# A helical minibinder for a Desulfobulbus ArsC/Spx/MgsR family protein

The target is an ArsC/Spx/MgsR family protein from Desulfobulbus.

Target sequence: MKATIRFFEKPNCTGNARQKAILLSAGHRLIIENLLAYPFTREELRSYFGALSVAQWFNGLAPRVKSGEIDIAAMGEEQALDVMLADPLLIRRPLMEVNGVQLVGFNIEELERIGVSCKESPRLHLLKGVDLEGCPGDAIGIQCDEPRTLPRLG

Starting binder: GEEEEEELDEMMEKLIDMIEEIFEKFEKAEEEDNEEAEEFLFRQLERLIRKLQAYIERAEEEEEREEHN

In silico complex, binder last:
């Protein structure tokens, strides 16, 4: 099923580029938004997170989260929204909206469940190199724990 | 027409091939810690992704036009 997906990315993020390539190769259209510059209202941002716990709202690879400066296990909703609106790098990526459904993170099974097929072209098997054996397009688990999307130090 | 649609499909397949090659080269550059190559390859990747989306949009416009003729 072909869809138009609003995709909120961090510019120059290789992980987000892989996710875009997966979606485009399946024939979907993307409306690309810059997560770092998009003028979210507090209510709009909160709506993406739905029933997720506050800890699940955060980009676990963000330096402020990894260092413990931001204690995602102890943070309340209002505090989380305050810090995320001030520092969008803290927001778990990507945020997506398709057919009125809002998603946090990139999960192939969740996309398939809402009718967004990520059936890959035979030629995108190299995107499987993000260590998801048995399911070439299932990158969500790797992105959530993968340090390879960390900033390059030089 | 059918010839134009086949040409768009061929162009999109070539773009997908090029994107896969870029990711392959990017992973090698990352392993070699070659920051200069990574920056170049990323810019090429984004350009190809934009072209692929443009071709998808053209293919949809062409299909819609033929349905209304």
């Amino acid at each position: 099923m072909k869809a138009t997906i609003r995709f909120f990315e961090k510019p120059n993020c290789t992980g987000n580029a892989r996710q875009k390539a997966i979606l485009l190769s399946a024939g979907h259209r993307l409306i690309i938004e810059n997560l770092l510059a998009y003028p979210f209202t507090r209510e709009e941002l909160r709506s993406y997170f739905g029933a997720l716990s506050v800890a699940q709202w955060f980009n676990g690879l963000a330096p402020r989260v990894k260092s413990g400066e931001i204690d995602i296990a102890a943070m309340g909703e209002e505090q989380a929204l305050d810090v995320m609106l001030a520092d969008p790098l803290l927001i778990r990526r990507p945020l997506m909206e398709v057919n009125g459904v809002q998603l946090v993170g990139f999960n192939i099974e969740e996309l398939e469940r809402i009718g967004v097929s990520c059936k890959e072209s035979p030629r995108l098997h190299l995107l499987k190199g993000v260590d998801l054996e048995g399911c070439p397009g299932d990158a969500i688990g790797i992105q959530c724990d993968e340090p390879r999307t960390l900033p390059r130090l030089g | 027409g059918e010839e134009e649609e086949e040409e768009l499909d061929e162009m999109m397949e070539k773009l997908i091939d090029m994107i896969e090659e870029i990711f392959e080269k990017f992973e090698k550059a990352e392993e070699e810690d070659n920051e200069e190559a990574e920056e170049f390859l990323f810019r090429q990747l984004e350009r190809l992704i934009r072209k692929l989306q443009a071709y998808i949009e053209r293919a949809e416009e062409e299909e819609e036009r033929e349905e209304h003729n």

All structures and binding effects described here come from computation, and none has been measured.

## The two helices

The first mutant combines D17→Y and F23→W in binder helix 1. The starting design has no reliable pose, so neither original residue has an identifiable partner. The mutant ranks lower, and the start remains the working design. With these larger aromatic side chains the pose is still unresolved, leaving no contacts to explain the decline.

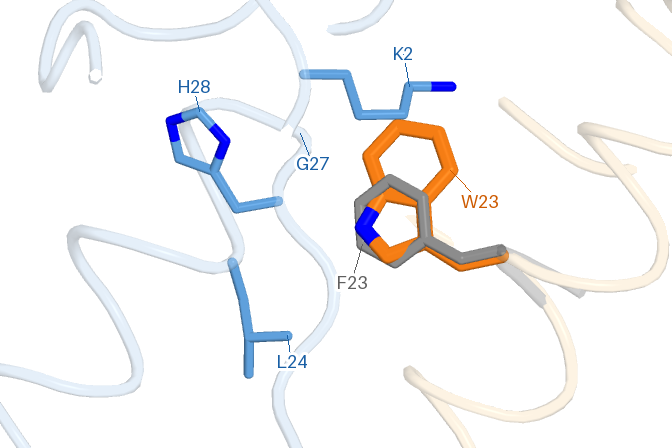
Binder F23→W, superimposed near target K2, L24, G27 and H28, with the old side chain gray, the new one orange and target residues blue. Only one of the repeated predictions is pictured each time, with dashes for its possible hydrogen bonds; some don't hold up in repeat predictions, and the text doesn't count them.

In helix 2, E35→M and F42→M replace two more residues without known partners. The modelled interaction gets stronger, and both mutations are kept. A defined pose emerges, with M42 against target N12 and T14 and M35 grazing target R148. Flexible methionine may fit this polar loop and helix end better than a rigid ring, although neither mutation is tested alone.

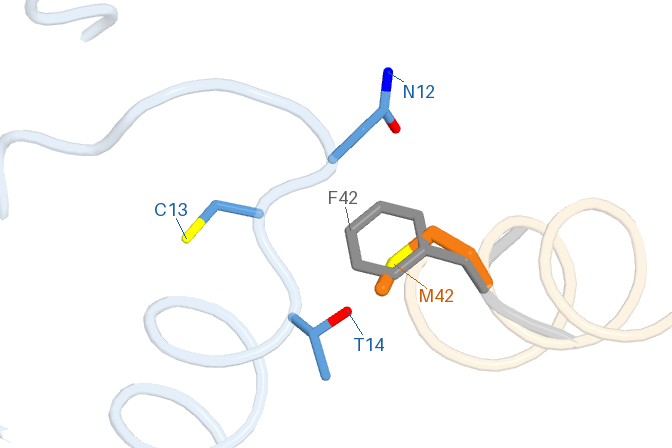
Binder F42→M, superimposed near target N12, C13 and T14.

Farther along helix 2, E60→N changes a glutamate that only brushes target K2, G27 and R29. This mutant ranks higher and becomes the working design. N60 rests against R29, and the binder shifts: its E20 gains packing and a hydrogen bond with target H125, while its E38 loses a salt bridge to target R148 and its Q53 leaves target L30. The shorter, neutral amide may let the helices settle more favorably.

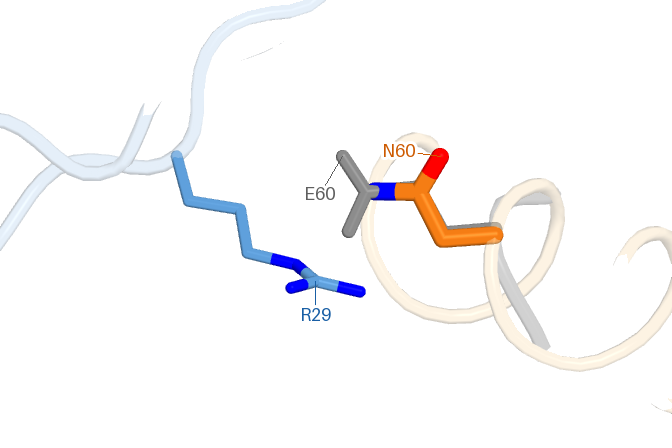
Binder E60→N, superimposed beside target R29.

## Helix 1 and the target's R123 region

The next mutant pairs I16→L, at a helix 1 residue touching target S25 and R123, with R65→A, at a helix 2 residue with no lasting contact. The pair is predicted to strengthen binding and is carried forward. L16 keeps the same partners, and A65 makes no steady contact. A shift in pose separates binder E46 from target E9, which may relieve repulsion. Both new residues also favor helices, so the gain has several possible sources.

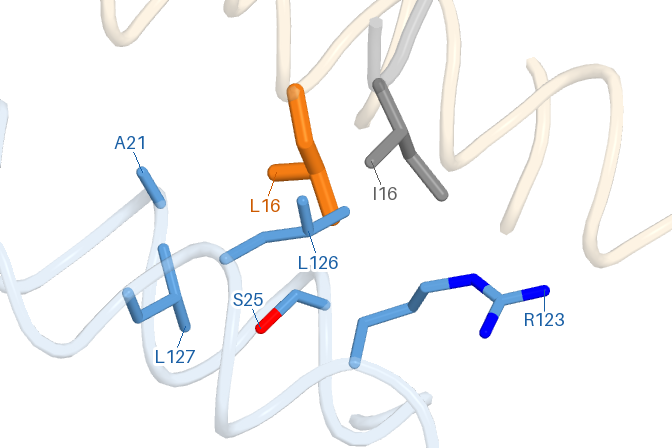
Binder I16→L among target A21, S25, R123, L126 and L127.

Also in helix 1, M12→I alters a residue lying against target S25, and D17→R alters one with no steady partner. Again the modelled interaction gets stronger, and both join the working design. I12 now packs against target R123, and R17 against target L126. As the pose adjusts, binder L16 and E20 reach target L127, and E20 hydrogen-bonds to the backbone of target K128. The likely benefit is broader coverage of this segment, where the long stems of arginines can serve as packing surfaces.

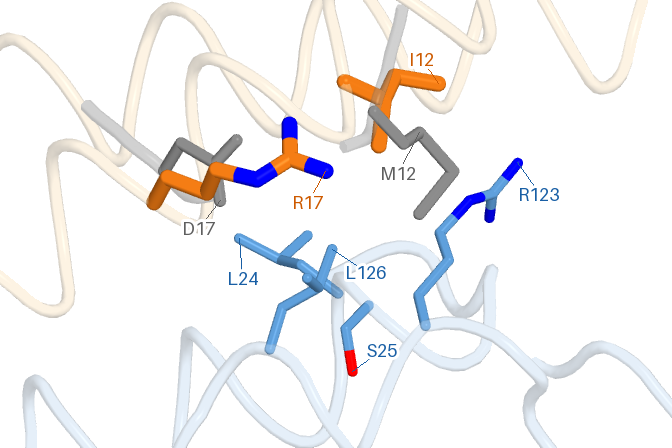
Binder M12→I and D17→R near target L24, S25, R123 and L126.

## The turn between the helices and the central contact

E30→R reverses a charge near the end of helix 1, where the glutamate has no regular target contact. The ranking is essentially unchanged, and the mutation is not adopted. R30 forms a salt bridge with target D145 but also approaches target R148, so attraction and repulsion may cancel.

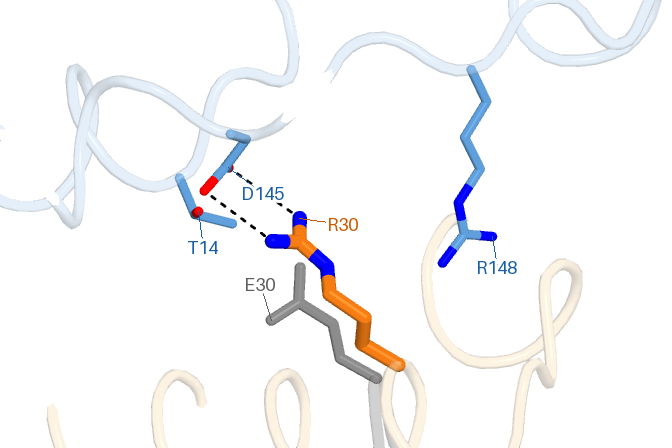
Binder E30→R near target T14, D145 and R148.

Three helix 2 glutamates change together in E38→D, E39→N and E57→K. In the working design, E38 is again salt-bridged to target R148, E39 lies against target P151 and L153, and E57 pairs with target R29. The mutant ranks lower and is set aside. None of the replacements holds a steady contact, and the bridge from binder D33 to R148 also disappears. Putting lysine near positive R29 is a plausible cost, but the three effects are not separated.

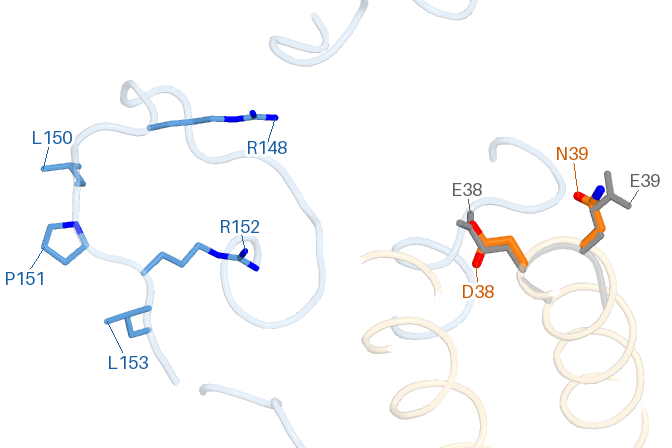
Binder E38→D and E39→N beside target R148, L150, P151, R152 and L153.

I12→D, F23→S and F26→L alter the hydrophobic face of helix 1, where I12 touches target R123, F23 covers target A17 and R18, and F26 meets target T14. The modelled interaction gets much weaker, and the mutant is dropped. No dependable pose remains. Removing so much nonpolar surface probably undermines packing, without showing which position matters most.

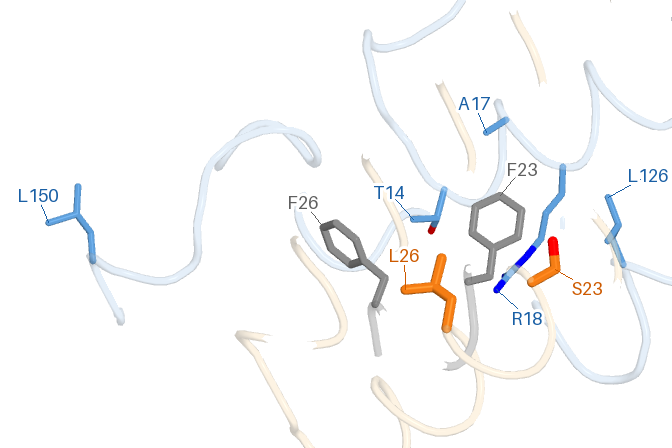
Binder F23→S and F26→L near target T14, A17, R18, L126 and L150.

At opposite ends of helix 2 come M35→W and N60→V. M35 currently rests on target P151, while N60 packs against target K2 and hydrogen-bonds both to it and to the backbone of target G27. The pair is predicted to weaken binding greatly and is not kept. W35 finds no stable partner, and V60 touches target R29 but cannot make side-chain hydrogen bonds. In the shifted pose, binder M42 gains target C13 while binder L16 loses target L127. Either the bulky ring or the missing amide could be responsible.

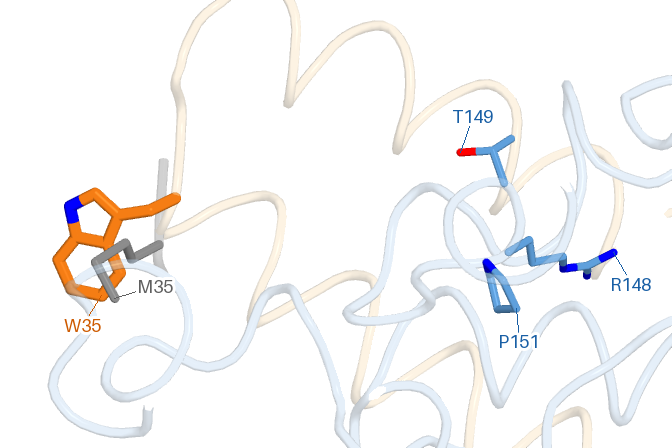
Binder M35→W near target R148, T149 and P151.

F23→W now appears alone, enlarging the helix 1 ring that lies over target A17 and R18. It ranks far lower, so phenylalanine stays. The binder no longer has a well-defined placement. Because this mutation is isolated, it suggests that the space against the target helix suits a phenyl ring but cannot accommodate an indole.

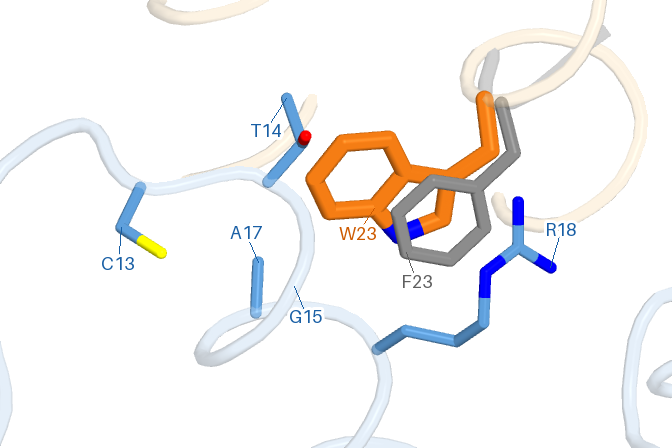
Binder F23→W, superimposed near target C13, T14, G15, A17 and R18.

In the middle of helix 2, E46→G replaces a residue that skims target N12. Its companion, Q53→K, replaces one that packs against target L24 and L30 and hydrogen-bonds to the L30 backbone. Predicted binding weakens sharply, and the working design stands. The mutant's pose is uncertain. Glycine may destabilize the helix, and lysine would bring a charge onto a nonpolar patch.

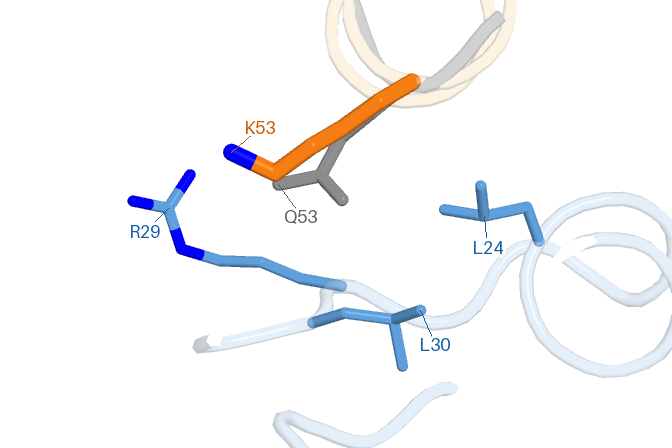
Binder Q53→K, superimposed near target L24, R29 and L30.

E38→A trims the helix 2 glutamate that packs and forms a salt bridge with target R148. The modelled interaction is about as strong as before, and E38 is retained. A38 has no steady partner, and binder D33 loses its bridge to R148 too. These peripheral ion pairs apparently contribute little, perhaps because water competes well for them.

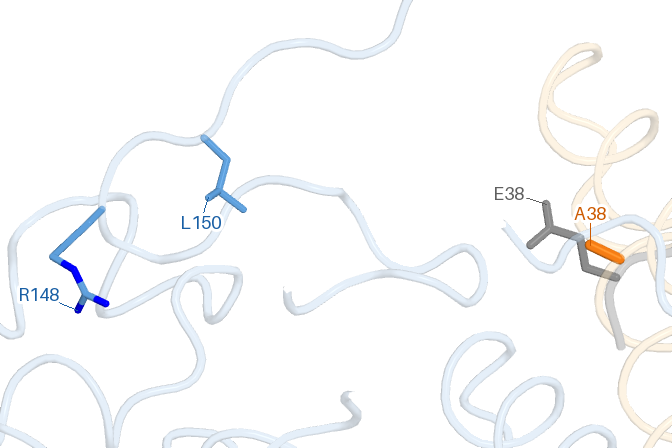
Binder E38→A beside target R148 and L150.

Back in helix 1, E13→I changes a residue touching target L126, and F23→H changes the ring over target A17 and R18. This mutant ranks much lower and is discarded. It has no trustworthy pose. Histidine is smaller and more polar than phenylalanine, and every replacement tried at position 23 accompanies a decline. That suggests a need for both the right size and nonpolar character, though I13 may share the blame here.

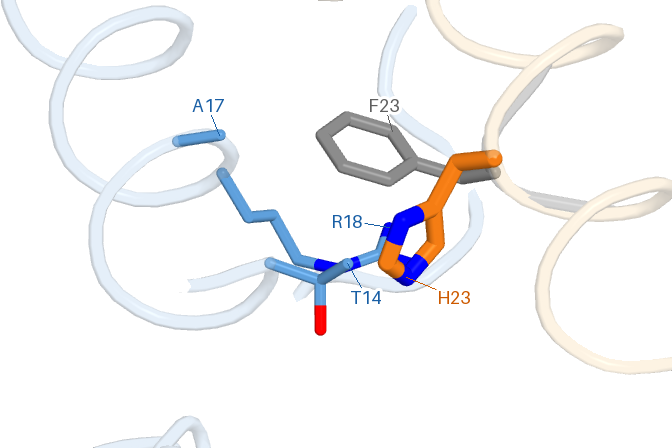
Binder F23→H, superimposed near target T14, A17 and R18.

E20→A and E39→A shorten a glutamate in each helix. E20 bridges to target R18, packs against target L127 and K128, and hydrogen-bonds to the K128 backbone; E39 lies on target P151 and L153. The ranking hardly moves, and neither mutation is taken up. A20 still touches L127, and A39 keeps both partners, so a methyl group may supply enough packing. Since alanine is tolerated at 38 and 39, E57→K looks a likelier cause of the earlier decline involving those positions, although aspartate and asparagine could also have weakened the helix.

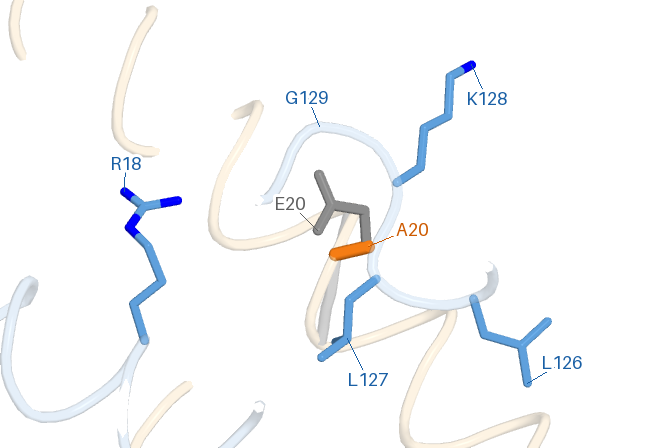
Binder E20→A near target R18, L126, L127, K128 and G129.

## The target's L24 and R29 surface

Q53→I, I56→V and E61→D all fall in helix 2. Q53 contacts target L24 and L30, including a hydrogen bond to the L30 backbone; I56 touches target L24 and G27; and E61 has no steady partner. Together they are predicted to strengthen binding, and this mutant becomes the working design. I53 trades the hydrogen bond for packing on target L24 and I32, while V56 keeps its predecessor's partners. D61 and binder E64 form salt bridges with target R29, and binder N60 packs against it. Better hydrophobic matching and a cluster of acids around the arginine could both contribute.

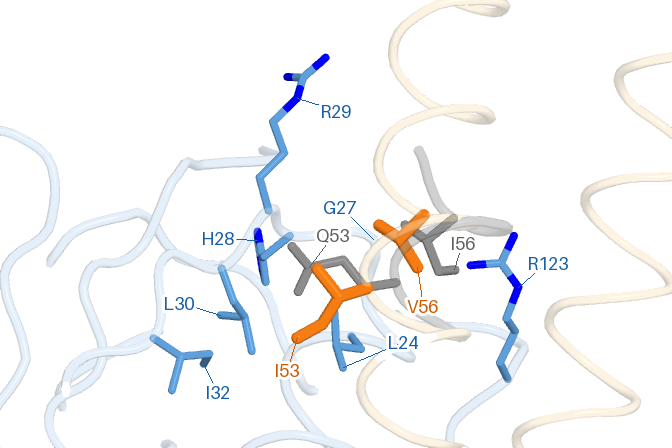
Binder Q53→I and I56→V among target L24, G27, H28, R29, L30, I32 and R123.

## The end of helix 1 and the start of helix 2

E24→R and E30→R reverse two helix 1 charges. E24 forms a salt bridge with target K128, whereas E30 has no consistent partner. The modelled interaction becomes far weaker, and the mutant is not pursued. Its pose cannot be assigned with confidence. E30→R alone made little difference in an earlier working design, so suspicion falls on R24, which would turn attraction to K128 into repulsion.

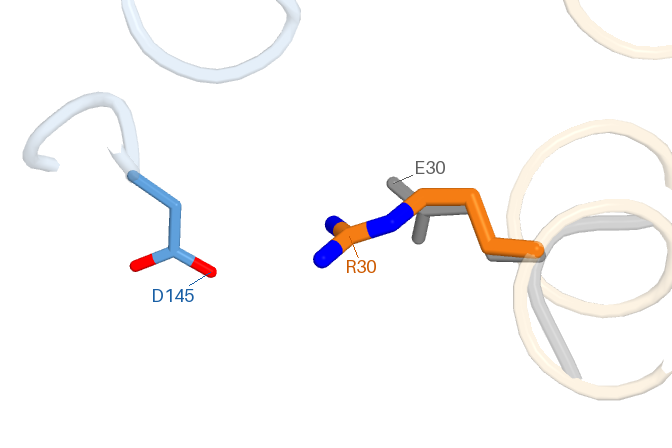
Binder E30→R, superimposed near target D145.

E30→R, at that same unpartnered position, is next combined with M35→H, where the helix 2 methionine only grazes target T149. The mutant ranks lower, and both mutations are left out. R30 lightly touches target T14 and R148 without its earlier bridge to target D145, and H35 hydrogen-bonds to R148. The contacts do not clearly explain the decline, but a new hydrogen bond evidently need not bring a net gain.

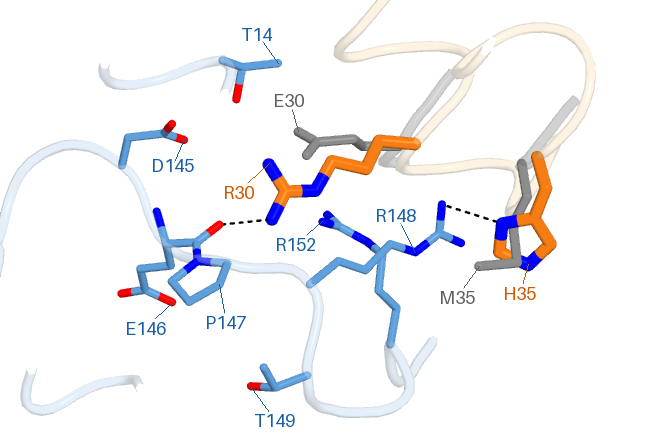
Binder E30→R and M35→H near target T14, D145, E146, P147, R148, T149 and R152.

E36→A removes a charge early in helix 2, at a residue with no persistent target contact. Predicted binding stays much the same, so the working design is unchanged. A36 likewise has no regular partner, as expected for a position outside the interface.

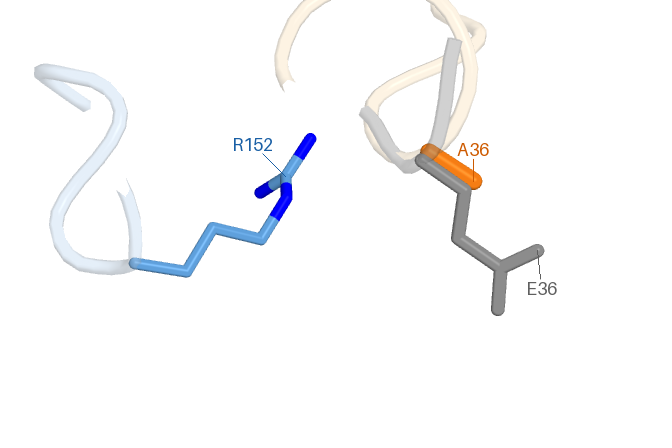
Binder E36→A near target R152.

## The whole interface

The best design carries M12→I, I16→L, D17→R, E35→M, F42→M, Q53→I, I56→V, E60→N, E61→D and R65→A. It ranks far higher than the start and has a confidently predicted interface.

Final binder: GEEEEEELDEMIEKLLRMIEEIFEKFEKAEEEDNMEAEEFLMRQLERLIRKLIAYVERANDEEEAEEHN

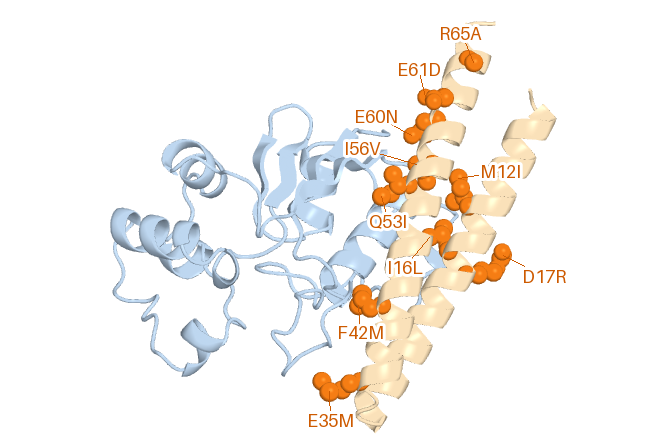
The final complex, with the target pale blue, the binder pale orange and side chains that differ from the start as orange spheres.

The predictions favor a largely nonpolar face laid along the target helix from T14 to S25. Binder F23, over target A17 and R18, has the clearest requirement: phenylalanine, with tryptophan strongly disfavored even alone. Binder F26 and M42 cover target T14, L45 and I49 cover target A17, and the aliphatic L52, I53 and V56 surround target L24. Binder I12, L16 and R17 extend the packing to target R123, L126 and L127.

Around this face, the models favor acids opposite the target's basic residues: binder E24 for target K128, and binder E57, D61 and E64 for target R29. A small neutral amide suits binder position 60, where it can bond to the backbone of target G27. Many of these preferences rest on combined mutations or modelled contacts alone.

The changes to avoid, by these predictions, are positive charges at binder positions 24 and 57, polar or charged replacements in the nonpolar face, and glycine in the middle of helix 2. Binder positions 20, 36, 38 and 39 tolerate alanine, and adding polar contacts near target D145 and R148 brings no predicted gain.